Target: plasmid mobilization relaxosome protein MobC, from Eubacteriales.

Target sequence: MYRTKKITVRLTDKEYAKLRKMSETSGLKMEPVIRKLLVGYEIRPRPNATYIKLIKELSAVGNNLNQIAHLANATGKITEDQWKKTHQLLEKIWDFCAYEL

Starting binder, a minibinder of 85 residues: MSKEDEEKEQMEKMLEKYKKNKNSLISKDFSERIIKFHQGHINILQKIIKSSDDPKYKKELKEHKIESKLRKIFFEKLLKLIEKQ

Backbone model:
Amino acid sequence: MYRTKKITVRLTDKEYAKLRKMSETSGLKMEPVIRKLLVGYEIRPRPNATYIKLIKELSAVGNNLNQIAHLANATGKITEDQWKKTHQLLEKIWDFCAYEL
Amino acid sequence: MSKEDEEKEQMEKMLEKYKKNKNSLISKDFSERIIKFHQGHINILQKIIKSSDDPKYKKELKEHKIESKLRKIFFEKLLKLIEKQ
């Protein structure tokens, strides 16, 4: 089998020591160790802008849920607008997760 | 087929896709936040249901509450799968 693609990487002392230990423990030279890691390892994609926006919205509304519950106790009412906004956020989250999965 | 049954079927399909791919932007932290948010939403709906005298409005809110409970369970299952990685 031909391996025609070559790259060069620079490693820190810690990175090199880790690779060397893997080589010694496995009985493989460093290049086969690197190839095994590539075959067995998955790098997750970067979060997109929609994901980051949803995390920010969750944090903002989540911090206020206890406050909303306390206000409901003190006044006896939560407005329809308040719970509908929460529901709309949950629908956005559901749509995102259904798409991503 | 009921609305609840359709949603459960969709949820099972989504879990199976995750098991096969194991390559998703949905993180442990994101899932934990969604679970807490669903619980808060359920709590709010329950308080409105208890205080309302409108039977039609109560029925609507109870349907939303059931939906949130199902989705919370879904994300709890997803979180367990994420933690197994």
């Amino acid at each position: 089998m031909y391996r025609t693609k070559k790259i060069t990487v620079r490693l820190t002392d810690k990175e090199y020591a880790k690779l060397r230990k893997m080589s010694e423990t496995s009985g493989l030279k460093m290049e086969p160790v690197i190839r095994k890691l590539l075959v067995g390892y998955e790098i997750r994609p970067r979060p997109n802008a929609t994901y980051i926006k949803l995390i920010k919205e969750l944090s903002a509304v989540g911090n206020n849920l206890n406050q909303i519950a306390h206000l409901a106790n003190a006044t006896g009412k939560i407005t329809e607008d308040q719970w509908k906004k929460t529901h709309q956020l949950l629908e956005k989250i559901w749509d995102f997760c259904a798409y991503e999965l | 087929m009921s609305k609840e049954d359709e949603e459960k079927e969709q949820m099972e399909k989504m879990l199976e896709k995750y098991k096969k791919n194991k390559n998703s932007l949905i993180s442990k932290d994101f899932s934990e936040r969604i679970i807490k948010f669903h619980q808060g939403h359920i709590n709010i709906l329950q308080k409105i249901i208890k205080s309302s005298d409108d039977p039609k409005y109560k029925k609507e809110l109870k349907e939303h509450k059931i939906e949130s409970k199902l989705r919370k369970i879904f994300f709890e299952k997803l979180l367990k799968l994420i933690e197994k990685q």

Every structure here is a computed model, and every effect on binding is likewise a calculation at the interface, not a laboratory measurement.

The first candidate carries three substitutions: I to F at position 26, in the loop after helix 1; H to Y at position 38, in helix 2; and R to K at position 71, in helix 3. Predicted affinity rises, and all three are carried forward in the best design so far. F26 covers the same target residues as I26 did, C97, E100 and L101, and Y38 still rests on L90. K71 stays against W94 but loses the salt bridge R71 made with the target's E91. Nearby, the binder's N21 and N23 gain hydrogen bonds to the backbone of L101 and E100, while S27 gives up its hydrogen bond with Y51. The larger aromatic surface at 26 may help, though the three changes cannot be separated.

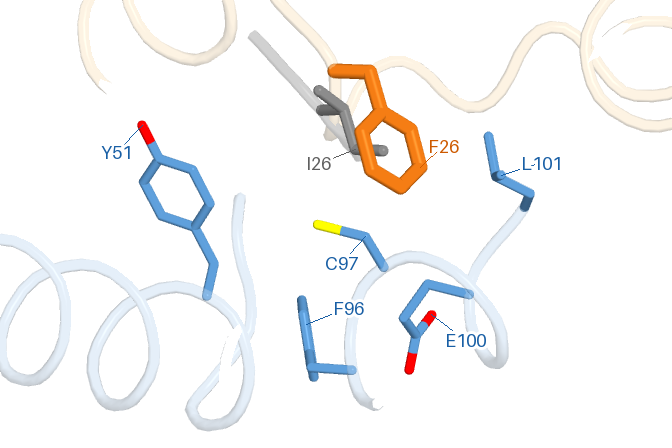
I to F at position 26, with the old side chain in gray, the new one in orange and target residues Y51, F96, C97, E100 and L101 in blue. Throughout, dashed lines are the polar contacts of just the one model drawn; the text goes by what most predictions agree on, which may be fewer bonds.

The next candidate changes F to L at position 26, E to Y at position 67 and F to K at position 75. It is far less likely to bind, by the model, so the best design so far stands. F26 had covered C97, E100 and L101; in helix 3, E67 sat near the like-charged E91 and F75 lay against W94 and C97. The model settles on no reliable placement for this variant, so its new contacts cannot be read. One plausible cause is K75, which puts a charge where an aromatic ring met largely nonpolar neighbors.

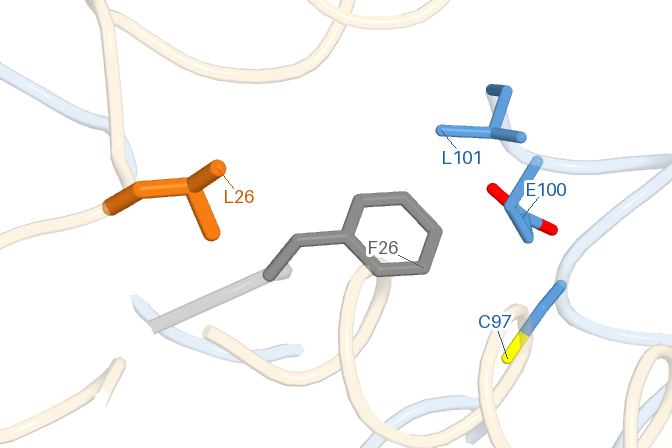
F to L at position 26, laid onto the earlier design's pose, beside target residues C97, E100 and L101.

Another candidate combines F to P at position 37, K to Y at position 47 and K to F at position 71. Predicted affinity falls steeply, and none of the three is kept. F37 sits in the middle of helix 2, against L58, V61, G62 and L65 of the target; K47, further along that helix, only grazes I78; K71 lies on W94. No dependable complex is predicted. Proline disrupts helices, so P37 probably disturbs the segment that presents much of the interface, which leaves Y47 and F71 without a fair hearing.

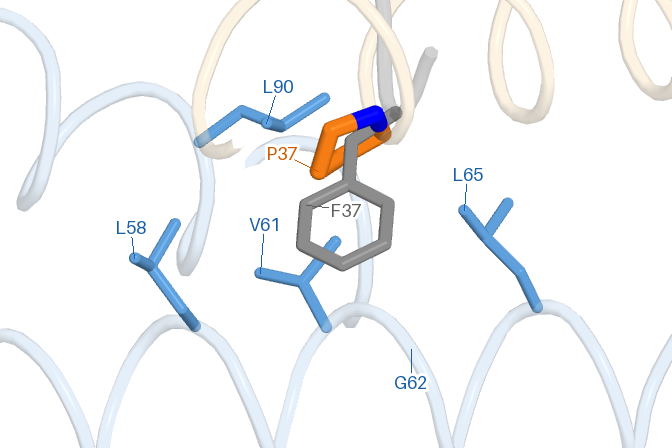
F to P at position 37, laid onto the earlier design's pose, with target residues L58, V61, G62, L65 and L90.

In the next candidate, F becomes H at position 26, R becomes E at position 33 and F becomes D at position 75. By the model it is much less likely to bind, and the best design so far is unchanged. The binder loses its F26 ring over C97, E100 and L101 and its F75 ring over W94 and C97, while R33, in helix 2, had only brushed I55 and L58. The variant has no trustworthy pose. Replacing greasy rings with more polar groups, one of them negatively charged, likely weakens this end of the interface.

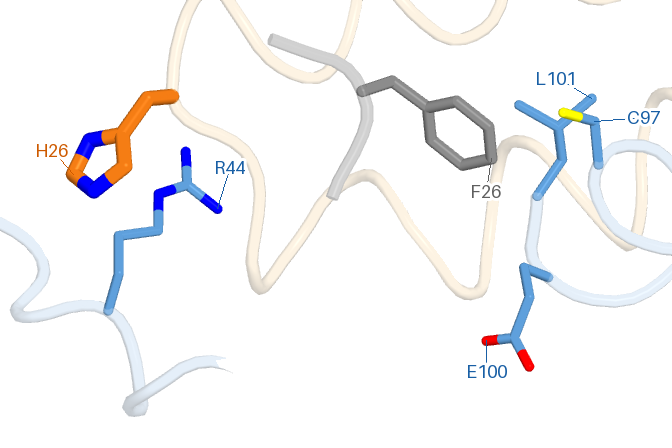
F to H at position 26, laid onto the earlier design's pose, with target residues R44, C97, E100 and L101.

Three substitutions come next: F to Y at position 30, H to E at position 41 and K to A at position 71. Predicted affinity drops by a wide margin, and the substitutions are set aside. In helix 2, F30 fits against L54, L58 and C97, and H41 against W83, T86, H87 and L90. In helix 3, K71 covers W94. The model cannot place the variant with confidence. E41 swaps an aromatic ring for a negative charge beside W83 and L90, which may be costly, but the other two changes could contribute as well.

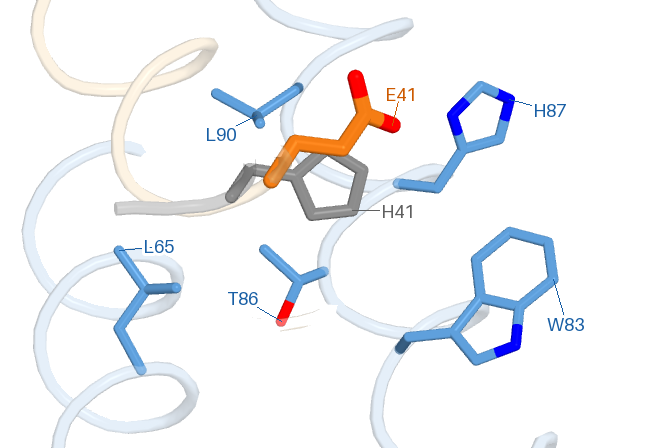
H to E at position 41, laid onto the earlier design's pose, with target residues L65, W83, T86, H87 and L90.

The following candidate has F to Y at position 37, L to F at position 45 and K to R at position 71. Predicted affinity is essentially unchanged, so the best design so far remains in place. Y37 touches the same L58, V61, G62 and L65 as F37, and F45, in helix 2, still lies on W83. R71 keeps W94 and forms a salt bridge with E91. R33 also gains a hydrogen bond with S59, whereas N21 loses its bond to the backbone of L101. These gains and losses may simply offset one another.

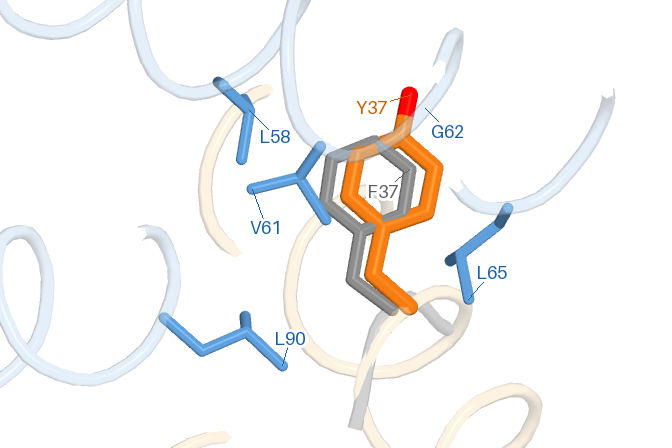
F to Y at position 37, with target residues L58, V61, G62, L65 and L90.

Next come I to F at position 44, E to N at position 60 and F to H at position 74. The model makes this candidate far less likely to bind, and nothing is carried forward. I44, in helix 2, nestles against I68 and I78 of the target. In helix 3, E60 sits near the like-charged E80, and F74 covers W94 and L101. No firm arrangement of the complex emerges. Removing the E60 charge might look like a repair, yet it brings no visible rescue here; the bulkier F44 may fit poorly between its two isoleucines.

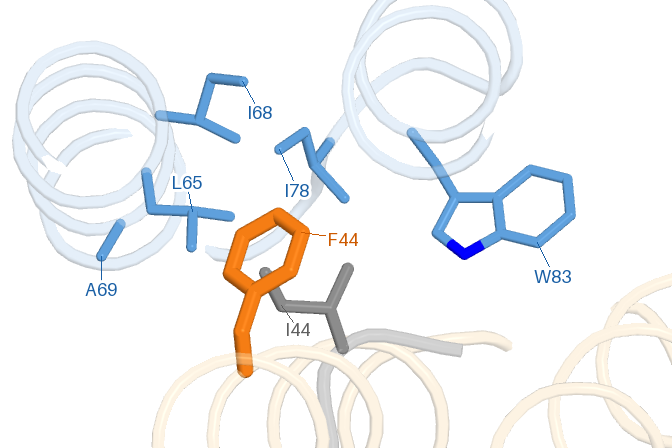
I to F at position 44, with target residues L65, I68, A69, I78 and W83.

A further candidate pairs two loop changes, N to Q at position 23 and L to W at position 25, with F to Y at position 37. Its predicted affinity is about level with the best design so far, which is retained. Q23 exchanges a hydrogen bond to the backbone of E100 for one with Y41, and also covers Y41 and I43. W25 moves from Y51, F96 and E100 to P47. Y37 again keeps all of F37's contacts, as expected of a similar aromatic ring. The loop seems to trade one set of contacts for another of similar worth.

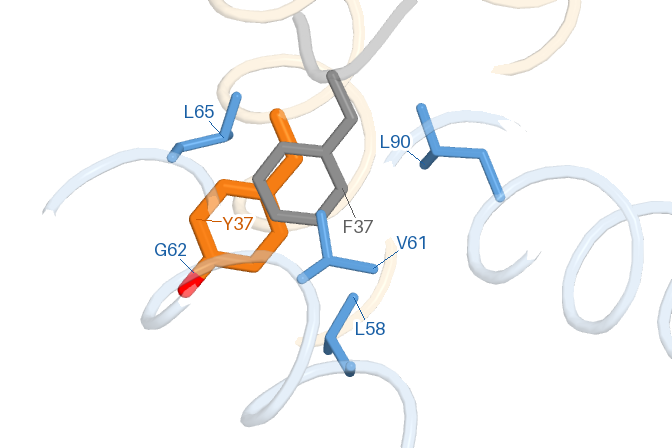
F to Y at position 37, in the candidate with Q23 and W25, with target residues L58, V61, G62, L65 and L90.

The next three substitutions are K to R at position 17, F to L at position 26 and I to V at position 34. Predicted affinity falls, clearly but not drastically, and the best design so far holds. R17, in helix 1, stays on L101 and adds a hydrogen bond to its backbone. L26 gives up E100 and picks up F96, while V34, in helix 2, loses L58 and keeps I93. N21 and N23 both lose their backbone hydrogen bonds at this end of the target. Smaller side chains at 26 and 34 probably fill the surface less well.

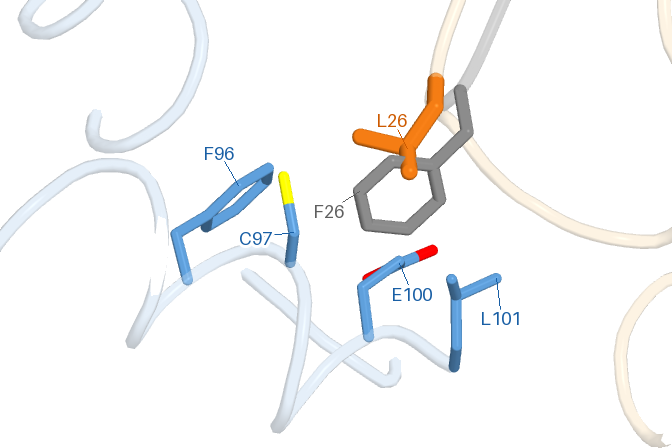
F to L at position 26, with target residues F96, C97, E100 and L101.

Another candidate changes M to I at position 11, K to F at position 17 and F to K at position 26. Predicted affinity falls heavily, and none of these is adopted. In helix 1, M11 lies on W94 and K17 on L101; in the loop, F26 spans C97, E100 and L101. The model finds no convincing pose. K26 could in principle attract the negative E100, but it gives up the aromatic surface that also covers C97 and L101, and that loss may matter more.

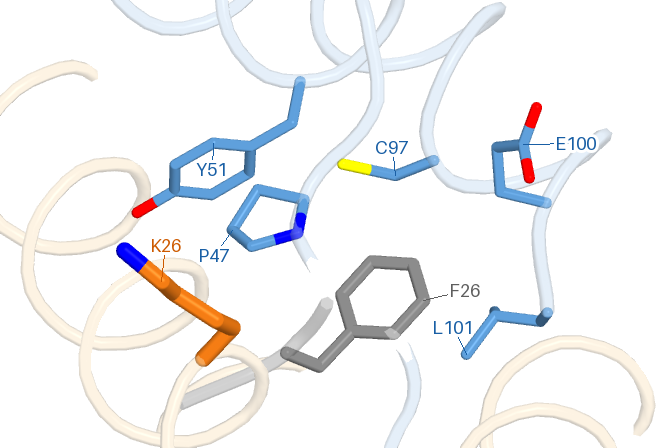
F to K at position 26, laid onto the earlier design's pose, with target residues P47, Y51, C97, E100 and L101.

The candidate after that has M to I at position 14, Y to N at position 57 and E to M at position 60. It is much less likely to bind, by the model, and the best design so far is kept. Here the new contacts can be read. I14, in helix 1, holds A98 and L101 but loses W94. In helix 3, N57 loses everything Y57 had: packing on E80 and W83, and a hydrogen bond with W83. M60 finds no lasting partner. N57 is probably too small and polar to replace the ring, though the loss of W94 may also count.

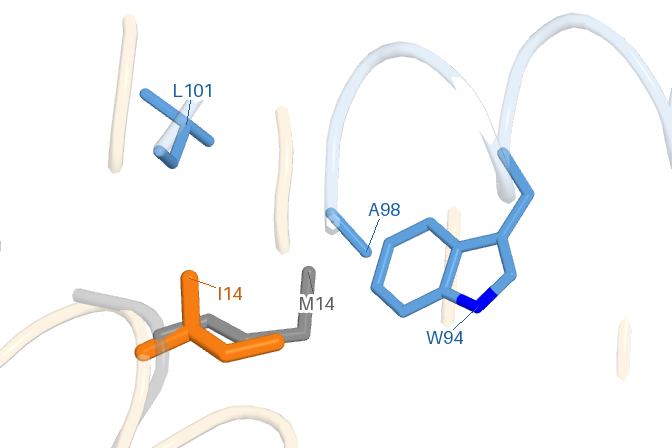
M to I at position 14, the old binder laid onto the new pose, with target residues W94, A98 and L101.

Next, N becomes L at position 21, H becomes V at position 41 and Y becomes K at position 57. Predicted affinity falls far below that of the best design so far, which stays. N21, at the end of helix 1, hydrogen-bonds to the backbone of L101; H41 covers W83, T86, H87 and L90; Y57 both covers and hydrogen-bonds with W83. The variant's placement is too uncertain to interpret. Two aromatic side chains facing W83 disappear together, a likely weakness, while L21 cannot make the old side-chain hydrogen bond.

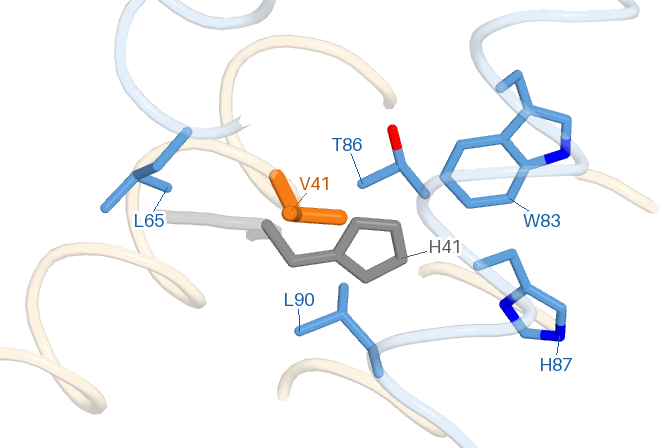
H to V at position 41, with target residues L65, W83, T86, H87 and L90.

The next candidate makes three changes in helix 2: R to I at position 33, I to V at position 44 and L to I at position 45. Predicted affinity falls sharply, and the changes are dropped. I33 rests on L58, V44 keeps I78 but loses I68, and I45 still meets W83. Elsewhere, N21 loses its hydrogen bond to the backbone of L101. The shorter V44 probably fills its site less fully, but these modest shifts do not really explain so large a fall.

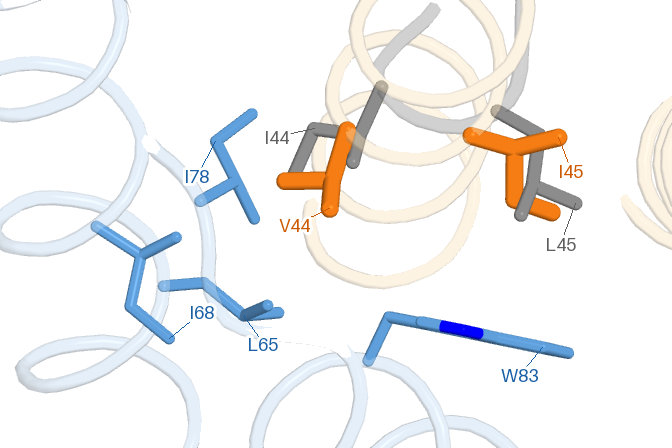
I to V at position 44 and L to I at position 45, with target residues L65, I68, I78 and W83.

Then come N to H at position 21, G to K at position 40 and F to Y at position 75. The model rates this candidate far less likely to bind, and the best design so far is untouched. N21 bonds to the backbone of L101, G40 in helix 2 just grazes L65, and F75 lies on W94 and C97. No reliable pose is available. K40 introduces a long, charged chain where glycine has none, next to a nonpolar leucine, and may therefore crowd the interface; the effect of Y75 cannot be isolated.

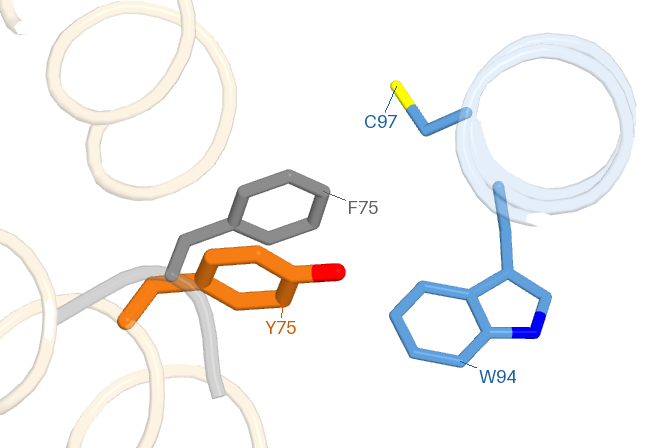
F to Y at position 75, laid onto the earlier design's pose, with target residues W94 and C97.

Another candidate carries M to A at position 11, Y to R at position 18 and I to S at position 48. Predicted affinity falls by a large amount, so none is retained. In helix 1, M11 covers W94 and Y18 covers L101; in helix 2, I48 sits against I78 and W83. The model gives no usable view of the new contacts. All three substitutions remove nonpolar or aromatic surface, which probably weakens several contact points at once.

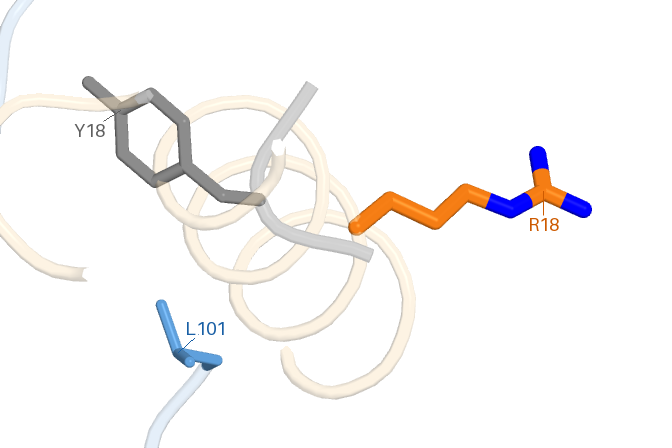
Y to R at position 18, laid onto the earlier design's pose, with target residue L101.

The next substitutions are K to V at position 22, F to Y at position 30 and E to H at position 60. By the model, binding becomes much less likely, and the best design so far carries on. K22, in the loop, has no lasting contact with the target, while F30 lies on L54, L58 and C97, and E60 is near E80. Again the complex is not placed reliably. Y30 would bring a polar hydroxyl to a mostly nonpolar site, a possible cause that these combined changes cannot confirm.

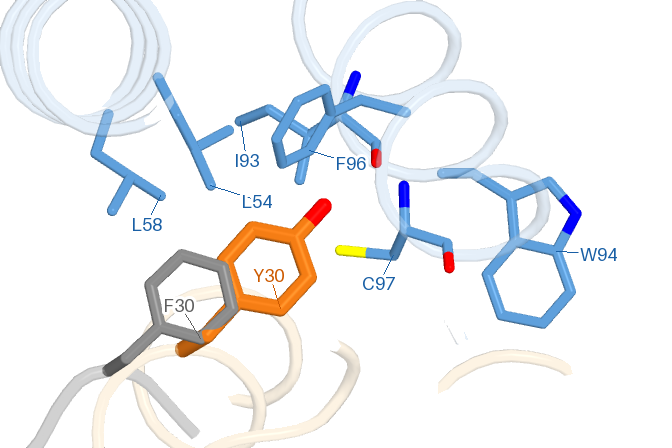
F to Y at position 30, laid onto the earlier design's pose, with target residues L54, L58, I93, W94, F96 and C97.

The next candidate changes helix 2 at three places: I to M at position 34, H to F at position 41 and K to F at position 47. Predicted affinity rises, and all three join the best design so far. M34 keeps I93 but loses L58. F41 holds the same W83, T86, H87 and L90 as H41. F47 changes most, from grazing I78 to covering G76, K77 and I78. F30 also gains I93, and E60 gains W83. The added aromatic surface at 47 is a reasonable explanation, but not an isolated one.

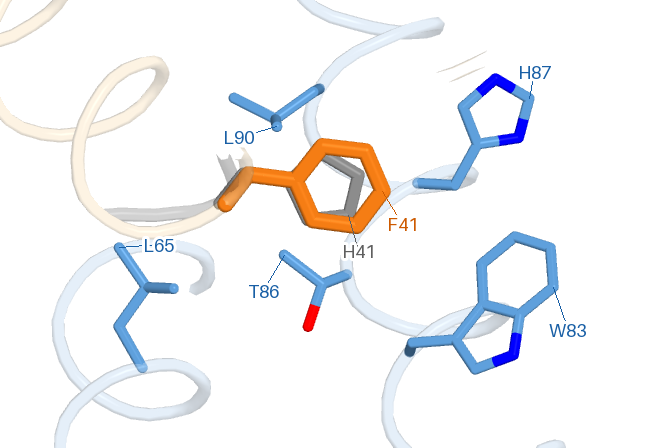
H to F at position 41, with target residues L65, W83, T86, H87 and L90.

The following candidate has M to F at position 14, Y to M at position 18 and K to Q at position 71. Predicted affinity falls far below the best design so far, and no substitution is kept. M14 covers W94, C97, A98 and L101; Y18 covers L101; K71 lies on W94 and, in this version of the design, forms a salt bridge with E91. The variant's pose is not dependable. Neutral Q71 cannot form that salt bridge, which may contribute, alongside the changes in helix 1.

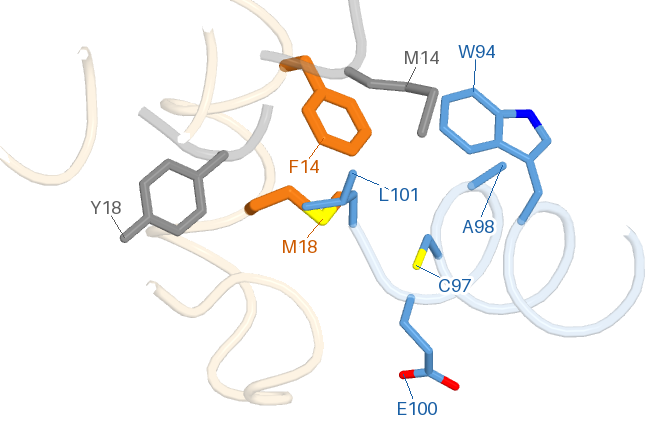
M to F at position 14 and Y to M at position 18, laid onto the earlier design's pose, with target residues W94, C97, A98, E100 and L101.

The overall best is therefore the design with F26, M34, Y38, F41, F47 and K71, whose predicted affinity is far higher than that of the starting binder.

Final binder: MSKEDEEKEQMEKMLEKYKKNKNSLFSKDFSERMIKFYQGFINILQFIIKSSDDPKYKKELKEHKIESKLKKIFFEKLLKLIEKQ

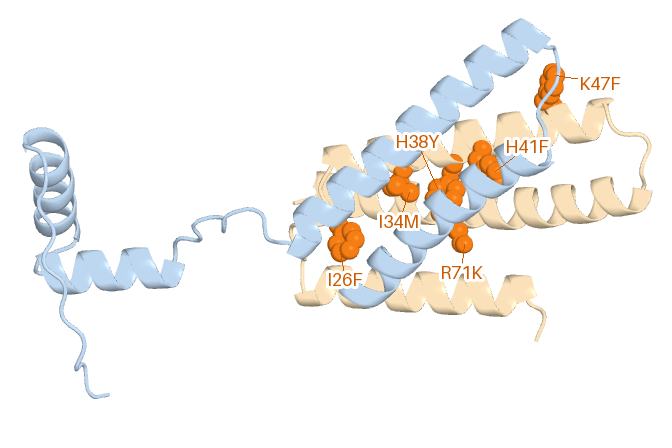
The whole final complex, target in pale blue and binder in pale orange, with the side chains that differ from the start as orange spheres.

What this target wants, the predictions suggest, is a broad nonpolar and aromatic surface with a few well-placed polar contacts. Helix 2 carries much of it. Position 37 accepts F or Y against L58 to L65, and position 41 favors an aromatic ring, H or F, near W83 and L90. I at 44 suits I68 and I78, and F at 47 extends the contact around I78. Phenylalanine is the safest choice at 30 and 75, although the Y variants there were tested only alongside other changes.

At the other end, F at 26 covers C97 to L101, supported by M14 and Y18; L, H and K at 26 all appear in weaker candidates. Y57 serves W83 by both packing and hydrogen bonding. Position 71 favors a positive charge, K or R, beside E91 and W94.

The predictions advise against proline within helix 2, and against charged or small polar groups where rings or nonpolar chains meet W83, W94 or I78. They also caution against assuming that E60, close to E80, needs repair: its replacements N, M and H all occur in much weaker candidates, though never alone. Since substitutions came in threes, these preferences are leads to test singly, not settled rules.